Target, a DUF2203 family protein from Marinobacter: MQTNSTQTELETGELLGIENELRELKNRISQLEERLSSIKGTGGPVTLNDGWKRIENWRTLEAEMDYESVERILGPAHRIDGGIVANWYYENGGRVIFYRGSVQRWEEPN

Starting antibody Fv, numbered sequentially along each chain: VH: QVQLQQSGAELVRPGTSVKVSCKASGYTFTDYAIEWIKQRPGQGLEWIGVILAGNDFINYNEKFRVKATLTADKSSSTAYMQLSSLTSDDSAVYFCARYDYDYWGQGTLVTVSA VL: DIVMTQAAPSVPVTPGESVSISCRSSKSVVQSYGINSLFWFLQRPGQSPQVLIYRASNRFSGVPDRFSGSGSGTAFTLRISRVEAEDVGVYYCMQTRQTPFTFGSGTRLEIK

Folding the sequences together gives this model.
């Protein structure tokens, strides 16, 4: 009987799903904060990390970087397709591909 | 009742190729990565690579990039590993395992003998 | 490649006693959100490996609570309290912080 294995599968699947939802919610929160700052524009500038706009930042990426390291270099992704293979898409066509939270490869913007 | 059923033992000659199968049942095959692991007799474990059929993701341990080719058939829920140009160093038990290693195939013994 | 070292190739133990198995990594296995990407496996004779611990300290479902994992960064310990005959086998640590994923050389648990 693989009852132990079945329970582990459910637990692992739920964790991955929760992690994906959290990333998507974080993206939505960031977008809403940007819109809010835009509406409140007289309250001072909101500094946004837009490292993804500079090609030299893409060229500092290394395999096996974690999410936090990539976000520090490029800033938040425009769209994230999460999961055990995650794709981070940027507005200029750049993309970063992760396996188990570590960079496997990336595609520089044109 | 998740199960990974591997193909049977192989006795093969040097210089040939062999293809090991890993048939998944009891879950949605395209939702989980399959990883392949080598174990030589009396020795430890080596990670060969990973395939996630649902999004065509494949990655290899560089040591095995030329030796092993990972494929998958979604319609039969089966992952495959082909080993080429076999030598005695390739004699081992080969396992498939599902992310996050909660289920393993039973192992496939490959014996390369002149 | 991250090298995983299990310094003890075997550990004899008397049933009912406790034992600790050590694992060290050549680089930190800490990933996003402070997660240690470290597994412990047991391989009983003639069987496939089975997972005991994920993320250094979390027991997989159905694993007895006499198994516990601890450590962070580069040094990890699997503790087995009240060892039973069924615990005989080889214990492996494995890092999944970066590819290629790598295993320790294994520590064989032997009942005296």
């Amino acid at each position: 009987m693989q009852t132990n294995s079945t329970q582990t599968e459910l637990e692992t699947g739920e964790l991955l799903g929760i992690e994906n939802e959290l990333r998507e919610l974080k993206n939505r929160i960031s977008q809403l904060e940007e819109r809010l700052s835009s509406i409140k524009g007289t309250g001072g500038p909101v500094t946004l990390n837009d490292g993804w706009k500079r090609i030299e930042n893409w060229r500092t990426l290394e395999a096996e970087m974690d999410y936090e390291s990539v976000e520090r270099i490029l800033g938040p992704a425009h769209r994230i397709d999460g999961g055990i293979v995650a794709n981070w898409y940027y507005e200029n066509g750049g993309r970063v591909i992760f396996y188990r939270g570590s960079v496997q490869r990336w595609e520089e913007p044109n | 009742q998740v199960q990974l059923q591997q193909s049977g033992a192989e006795l093969v000659r040097p210089g040939t190729s062999v293809k090991v199968s890993c048939k998944a049942s009891g879950y949605t095959f395209t939702d989980y990565a399959i990883e392949w692991i080598k174990q030589r007799p009396g020795q430890g474990l080596e990670w060969i690579g990973v395939i996630l059929a649902g999004n065509d993701f494949i990655n290899y341990n560089e040591k095995f990039r030329v030796k092993a080719t990972l494929t998958a058939d979604k319609s039969s829920s089966t992952a495959y590993m082909q080993l080429s140009s076999l030598t005695s160093d390739d004699s081992a038990v080969y396992f498939c395992a599902r992310y996050d290693y909660d289920y393993w195939g039973q192992g496939t013994l490959v014996t390369v003998s002149a | 490649d991250i090298v995983m070292t299990q310094a003890a190739p075997s550990v004899p133990v008397t049933p009912g006693e406790s034992v600790s198995i050590s694992c060290r990594s050549s680089k930190s296995v800490v990933q996003s959100y402070g997660i240690n990407s470290l597994f412990w496996f047991l391989q009983r004779p003639g069987q496939s490996p089975q997972v005991l611990i994920y993320r250094a300290s979390n027991r997989f479902s159905g694993v007895p609570d006499r198994f516990s994992g601890s450590g962070s960064g580069t040094a990890f310990t699997l503790r087995i309290s009240r060892v039973e005959a069924e615990d005989v086998g080889v214990y492996y640590c494995m890092q999944t912080r970066q590819t290629p994923f790598t295993f320790g050389s294994g520590t064989r648990l032997e009942i005296k």

All structures and outcomes below were computed, and none was confirmed by experiment.

## Mutant 1

Once heavy N55W and light Q31Y were introduced, predicted binding became far weaker. Heavy N55 had rested against target V85, while light Q31 had hydrogen-bonded to target S102 and the R100 backbone. The mutant could not be placed reliably, perhaps because one or both rings crowded these sites.

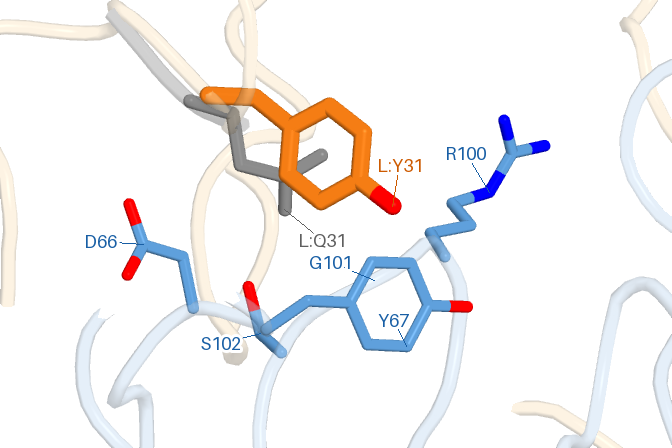
Light Q31Y overlaid on the earlier pose near target R100, G101 and S102, with the old side chain gray, the new one orange and target residues blue. The close-ups each come from a single predicted structure, whose polar contacts are dashed; the text goes by what most predictions agree on, which may be fewer bonds.

## Mutant 2

The predicted effect of heavy F57L with light F101W was strongly detrimental. Heavy F57 had covered target V85, Y99, Q104 and R105, and light F101 had lain against target Y99 and R100. No dependable pose emerged. Leucine may have covered too little surface, or tryptophan needed too much room.

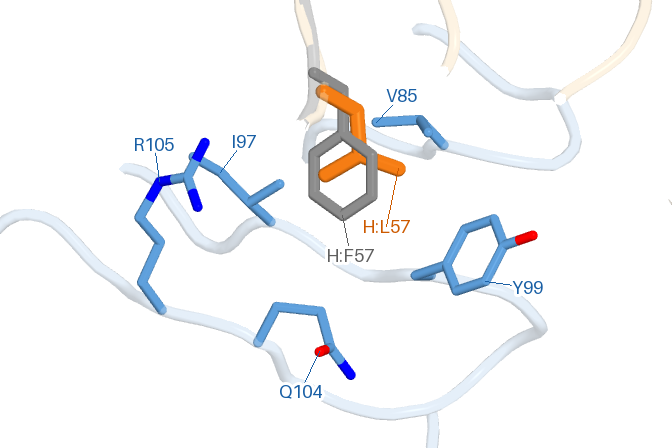
Heavy F57L overlaid on the earlier pose near target V85, Y99 and Q104.

## Mutant 3

Light S32R with light R55P was flagged as probably binding far more loosely than the working design. Light S32 had hydrogen-bonded to the target Y67 backbone, whereas light R55 had no stable contact. With the pose unresolved, crowding by arginine and loop distortion by proline were both plausible.

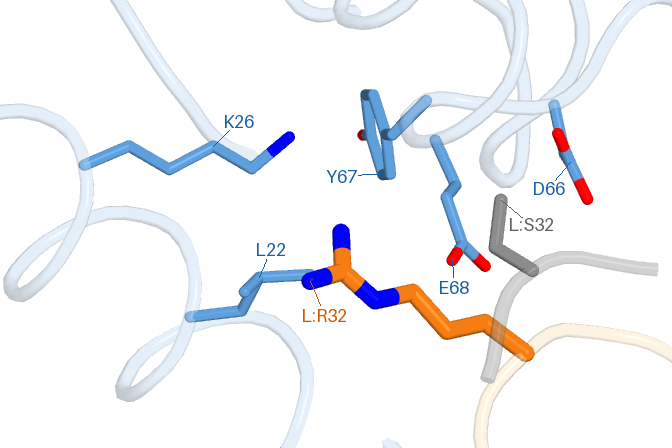
Light S32R near target D66, Y67 and E68.

## Mutant 4

Following light Q31K and Q98K, the modelled complex showed impaired binding. Light Q98 had touched target E64, and light Q31 had gripped the target's R100–S102 turn. The new geometry was uncertain, but lysine cannot reproduce glutamine's ability to both donate and accept hydrogen bonds.

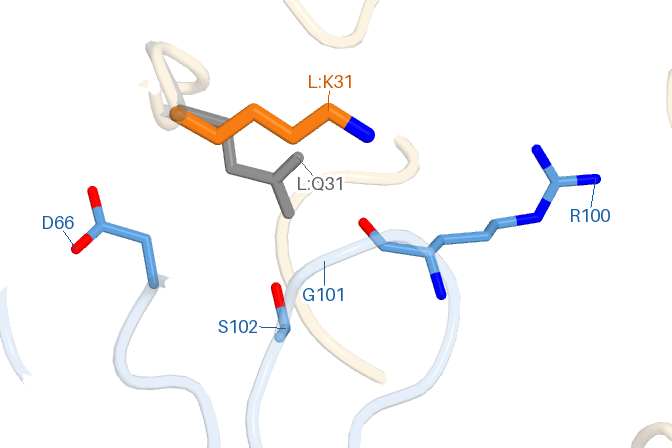
Light Q31K overlaid on the earlier pose near target R100, G101 and S102.

## Mutant 5

Carrying light S32N and Y33N, the predicted complex appeared much less stable than the working design. Light S32 had engaged target Y67, while light Y33 had only grazed target E68. Without a trustworthy pose, the contacts did not explain so large a loss.

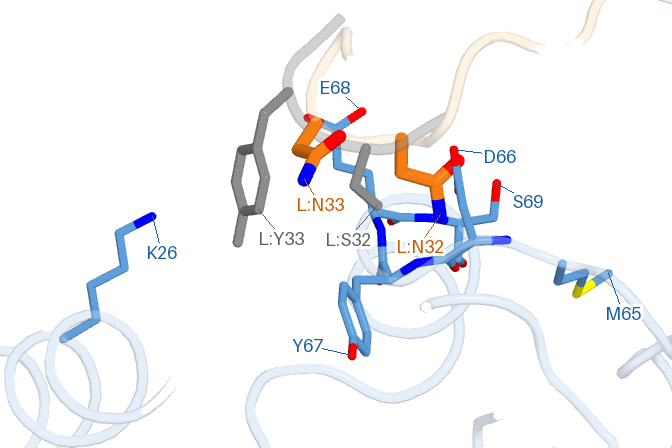
Light S32N and Y33N overlaid on the earlier pose near target Y67 and E68.

## Mutant 6

The model suggested that light S61A with light R97G hindered recognition of the target. Light S61 had merely brushed target Q7 and E11, but light R97 had hydrogen-bonded to target S102 and the E64 backbone. Losing arginine seemed the likelier cause, although the mutations came together and the pose was uncertain.

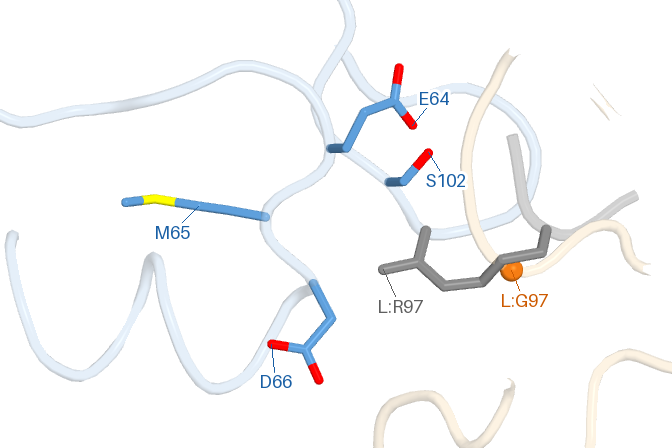
Light R97G near target E64 and S102.

## Mutant 7

With light Q98K introduced alone, predicted binding was neither tighter nor weaker, so the starting sequence remained the working design. The pose shifted, and lysine lay against target E64 as glutamine had, without forming a salt bridge. This pointed to light Q31K as the liability in mutant 4.

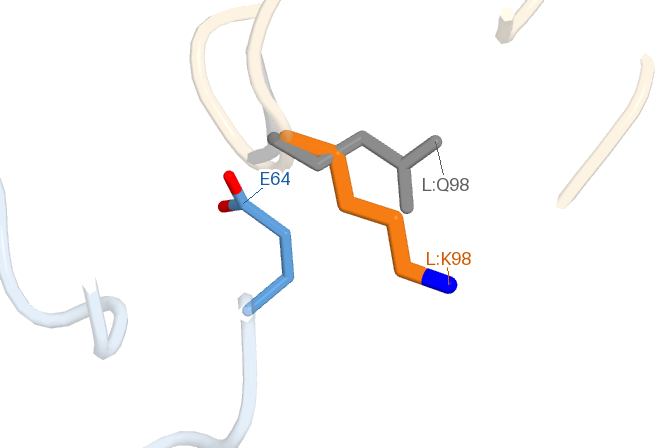
Light Q98K beside target E64, with the old binder overlaid on the new pose.

## Mutant 8

The computed effect of light S32N with light Q98N was favorable, and both entered the working design. Light N32 kept serine's contacts with target Y67 and added a hydrogen bond to the target G101 backbone, while light N98 still touched target E64. Asparagine's longer reach at light 32 may have helped, though neither mutation was isolated. Suspicion for mutant 5 now fell on light Y33N.

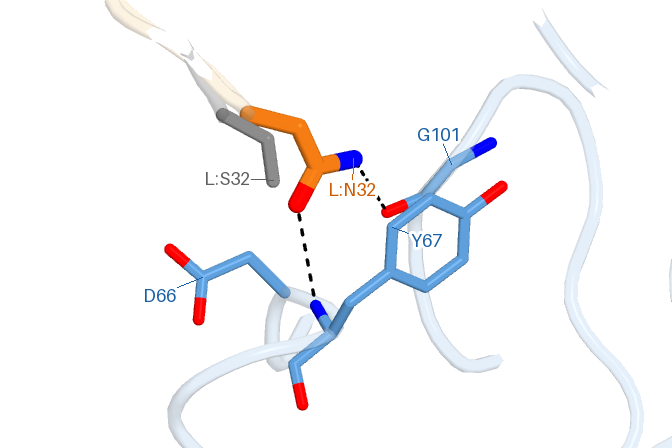
Light S32N near target Y67 and G101, with the old binder overlaid on the new pose.

## Mutant 9

Heavy A33L was flagged as a much looser binder in prediction. Alanine had sat just within reach of target I84 and Y99, and leucine yielded no reliable pose. That light contact apparently did not mean there was room for a branched side chain.

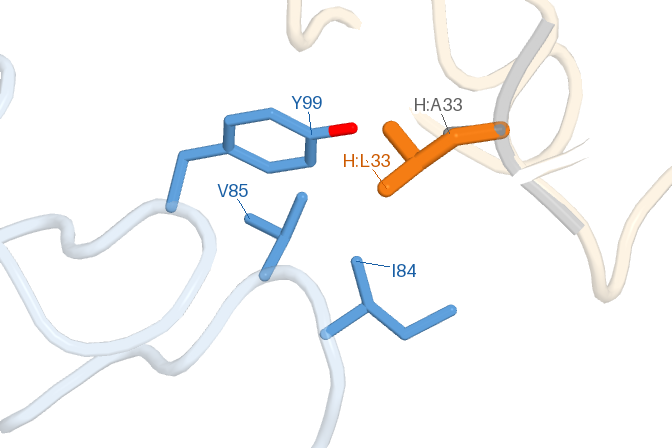
Heavy A33L overlaid on the earlier pose near target I84, V85 and Y99.

## Mutant 10

Following light Y54E, the complex showed improved predicted binding, and the mutation was kept. Neither residue at this framework position contacted the target consistently. The pose moved, but direct contacts did not explain the gain.

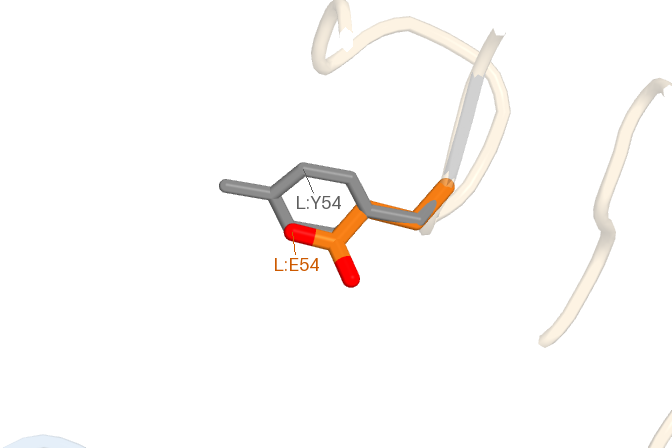
Light Y54E, with the old binder overlaid on the new pose and no target residue close enough to draw.

## Mutant 11

Carrying heavy R98G and light Y33K, the modelled complex appeared far less stable than the working design. Light Y33 by now leaned on target Y67, a contact lysine gave up. As the pose shifted, heavy Y99 left target I84 and R100, and heavy I58 lost a backbone hydrogen bond to target R105. Heavy R98 had no steady target partner but may have supported CDR-H3, so either mutation could have been responsible.

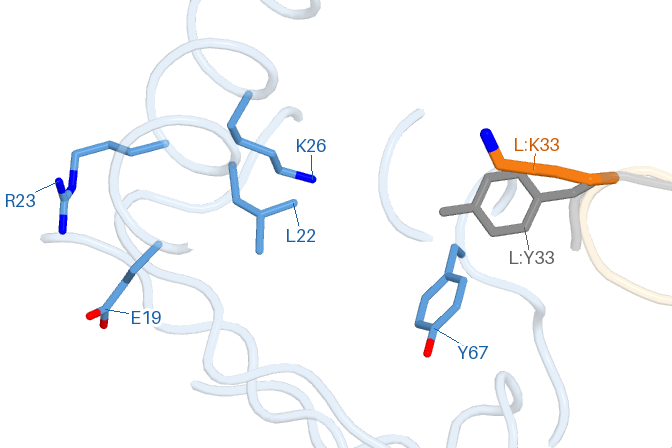
Light Y33K near target L22, K26 and Y67.

## Mutant 12

The model suggested that light Y33L with light R97N greatly hindered recognition. In an altered pose, light L33 met target L15 and E19 instead of Y67, and light Q31 let go of target G101. Light N97 scarcely reached target E64 and S102, probably being too short to replace arginine. The two effects could not be separated.

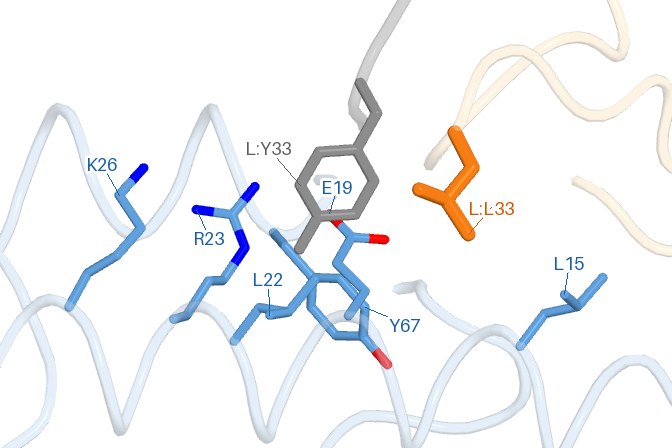
Light Y33L near target L15, E19 and Y67.

## Mutant 13

Once light Y33F and F101Y were introduced, predicted binding became tighter, and both were carried forward. Light F33 stayed against target Y67, and light Y101 against target Y99 and R100. The pose adjusted, and light T99 lost a hydrogen bond to target Q104. Retaining similar rings likely preserved the packing, but the contacts did not account for the gain.

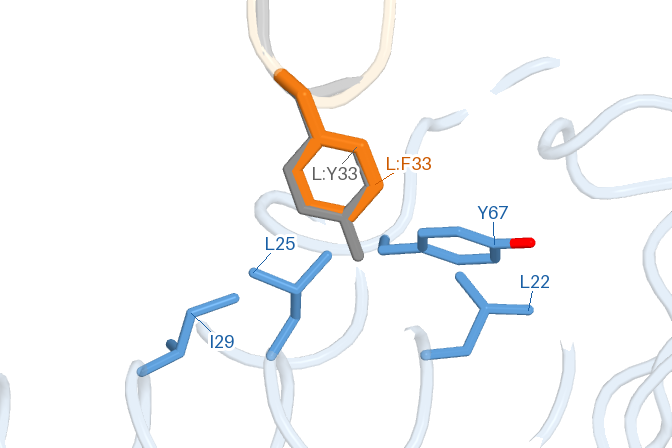
Light Y33F near target L22, L25 and Y67, with the old binder overlaid on the new pose.

## Mutant 14

The effect of light R97V on predicted binding was severely detrimental. Valine kept the backbone hydrogen bond to target S102 but lost arginine's side-chain bonds to target S102 and the E64 backbone. The binder also shifted, separating heavy N55 from target V85. Consistent with the glycine and asparagine mutants, this single change implied a need for a long hydrogen-bond donor.

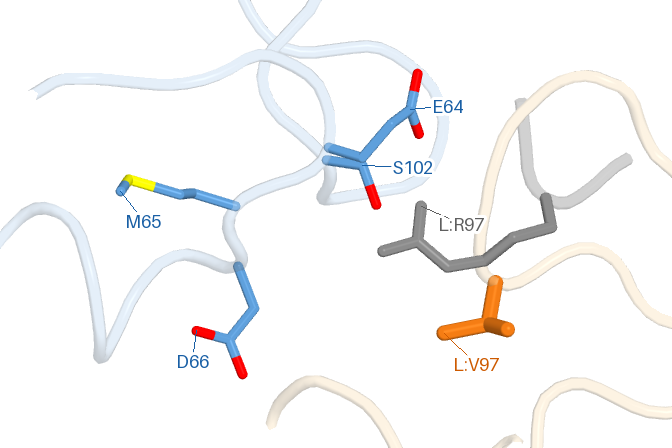
Light R97V near target E64 and S102.

## Mutant 15

Heavy Y32H with heavy V50W was flagged as far looser in prediction than the working design. Heavy Y32 had skimmed target I84, and heavy V50 had pressed against target Y99. No convincing pose was found. Tryptophan may have overfilled valine's space, though a contribution from histidine could not be excluded.

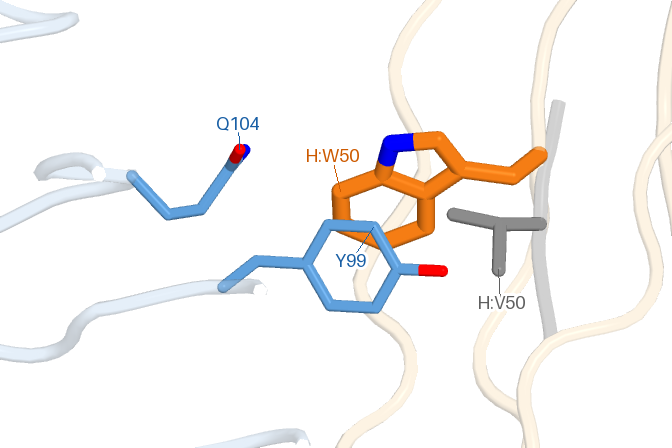
Heavy V50W near target Y99 and Q104.

## Final design

The best design was mutant 13, carrying light S32N, Y33F, Y54E, Q98N and F101Y. Its predicted binding was far better than that of the start, with moderate confidence in the interface.

Final sequence: VH: QVQLQQSGAELVRPGTSVKVSCKASGYTFTDYAIEWIKQRPGQGLEWIGVILAGNDFINYNEKFRVKATLTADKSSSTAYMQLSSLTSDDSAVYFCARYDYDYWGQGTLVTVSA VL: DIVMTQAAPSVPVTPGESVSISCRSSKSVVQNFGINSLFWFLQRPGQSPQVLIERASNRFSGVPDRFSGSGSGTAFTLRISRVEAEDVGVYYCMQTRNTPYTFGSGTRLEIK

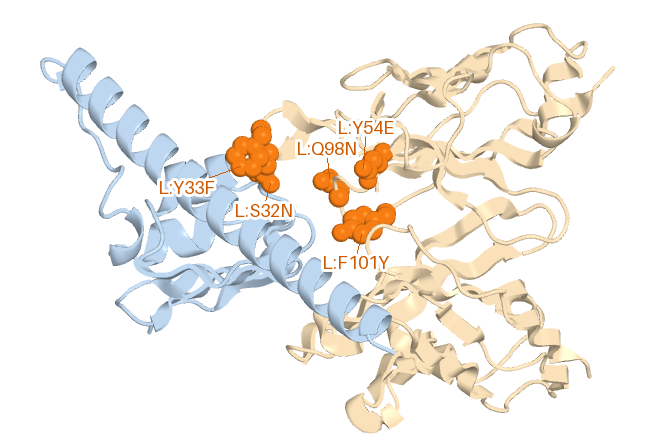
The final complex, with the target pale blue, the binder pale orange and the mutated side chains as orange spheres.

## What the target wants

The predictions favored surrounding target Y99 and R100 with acids and aromatics. Heavy E35 and D100, never varied, formed salt bridges to target R100, while heavy Y99, heavy Y101 and light Y101 packed around it. Heavy F57 covered the neighboring target V85, I97 and Y99.

On the light chain, they favored arginine at 97 for target E64 and S102, amides at 31 and 32 for the exposed target backbone, and an aromatic at 33 for target Y67. Light 98 tolerated different polar residues, and glutamate at light 54 was preferred for unclear reasons.

The clearest changes to avoid were shortening light R97 and enlarging heavy A33. Paired mutations also argued, less directly, against replacing light Q31, removing the rings at light 33 or heavy 57, and placing tryptophan at heavy 50, heavy 55 or light 101.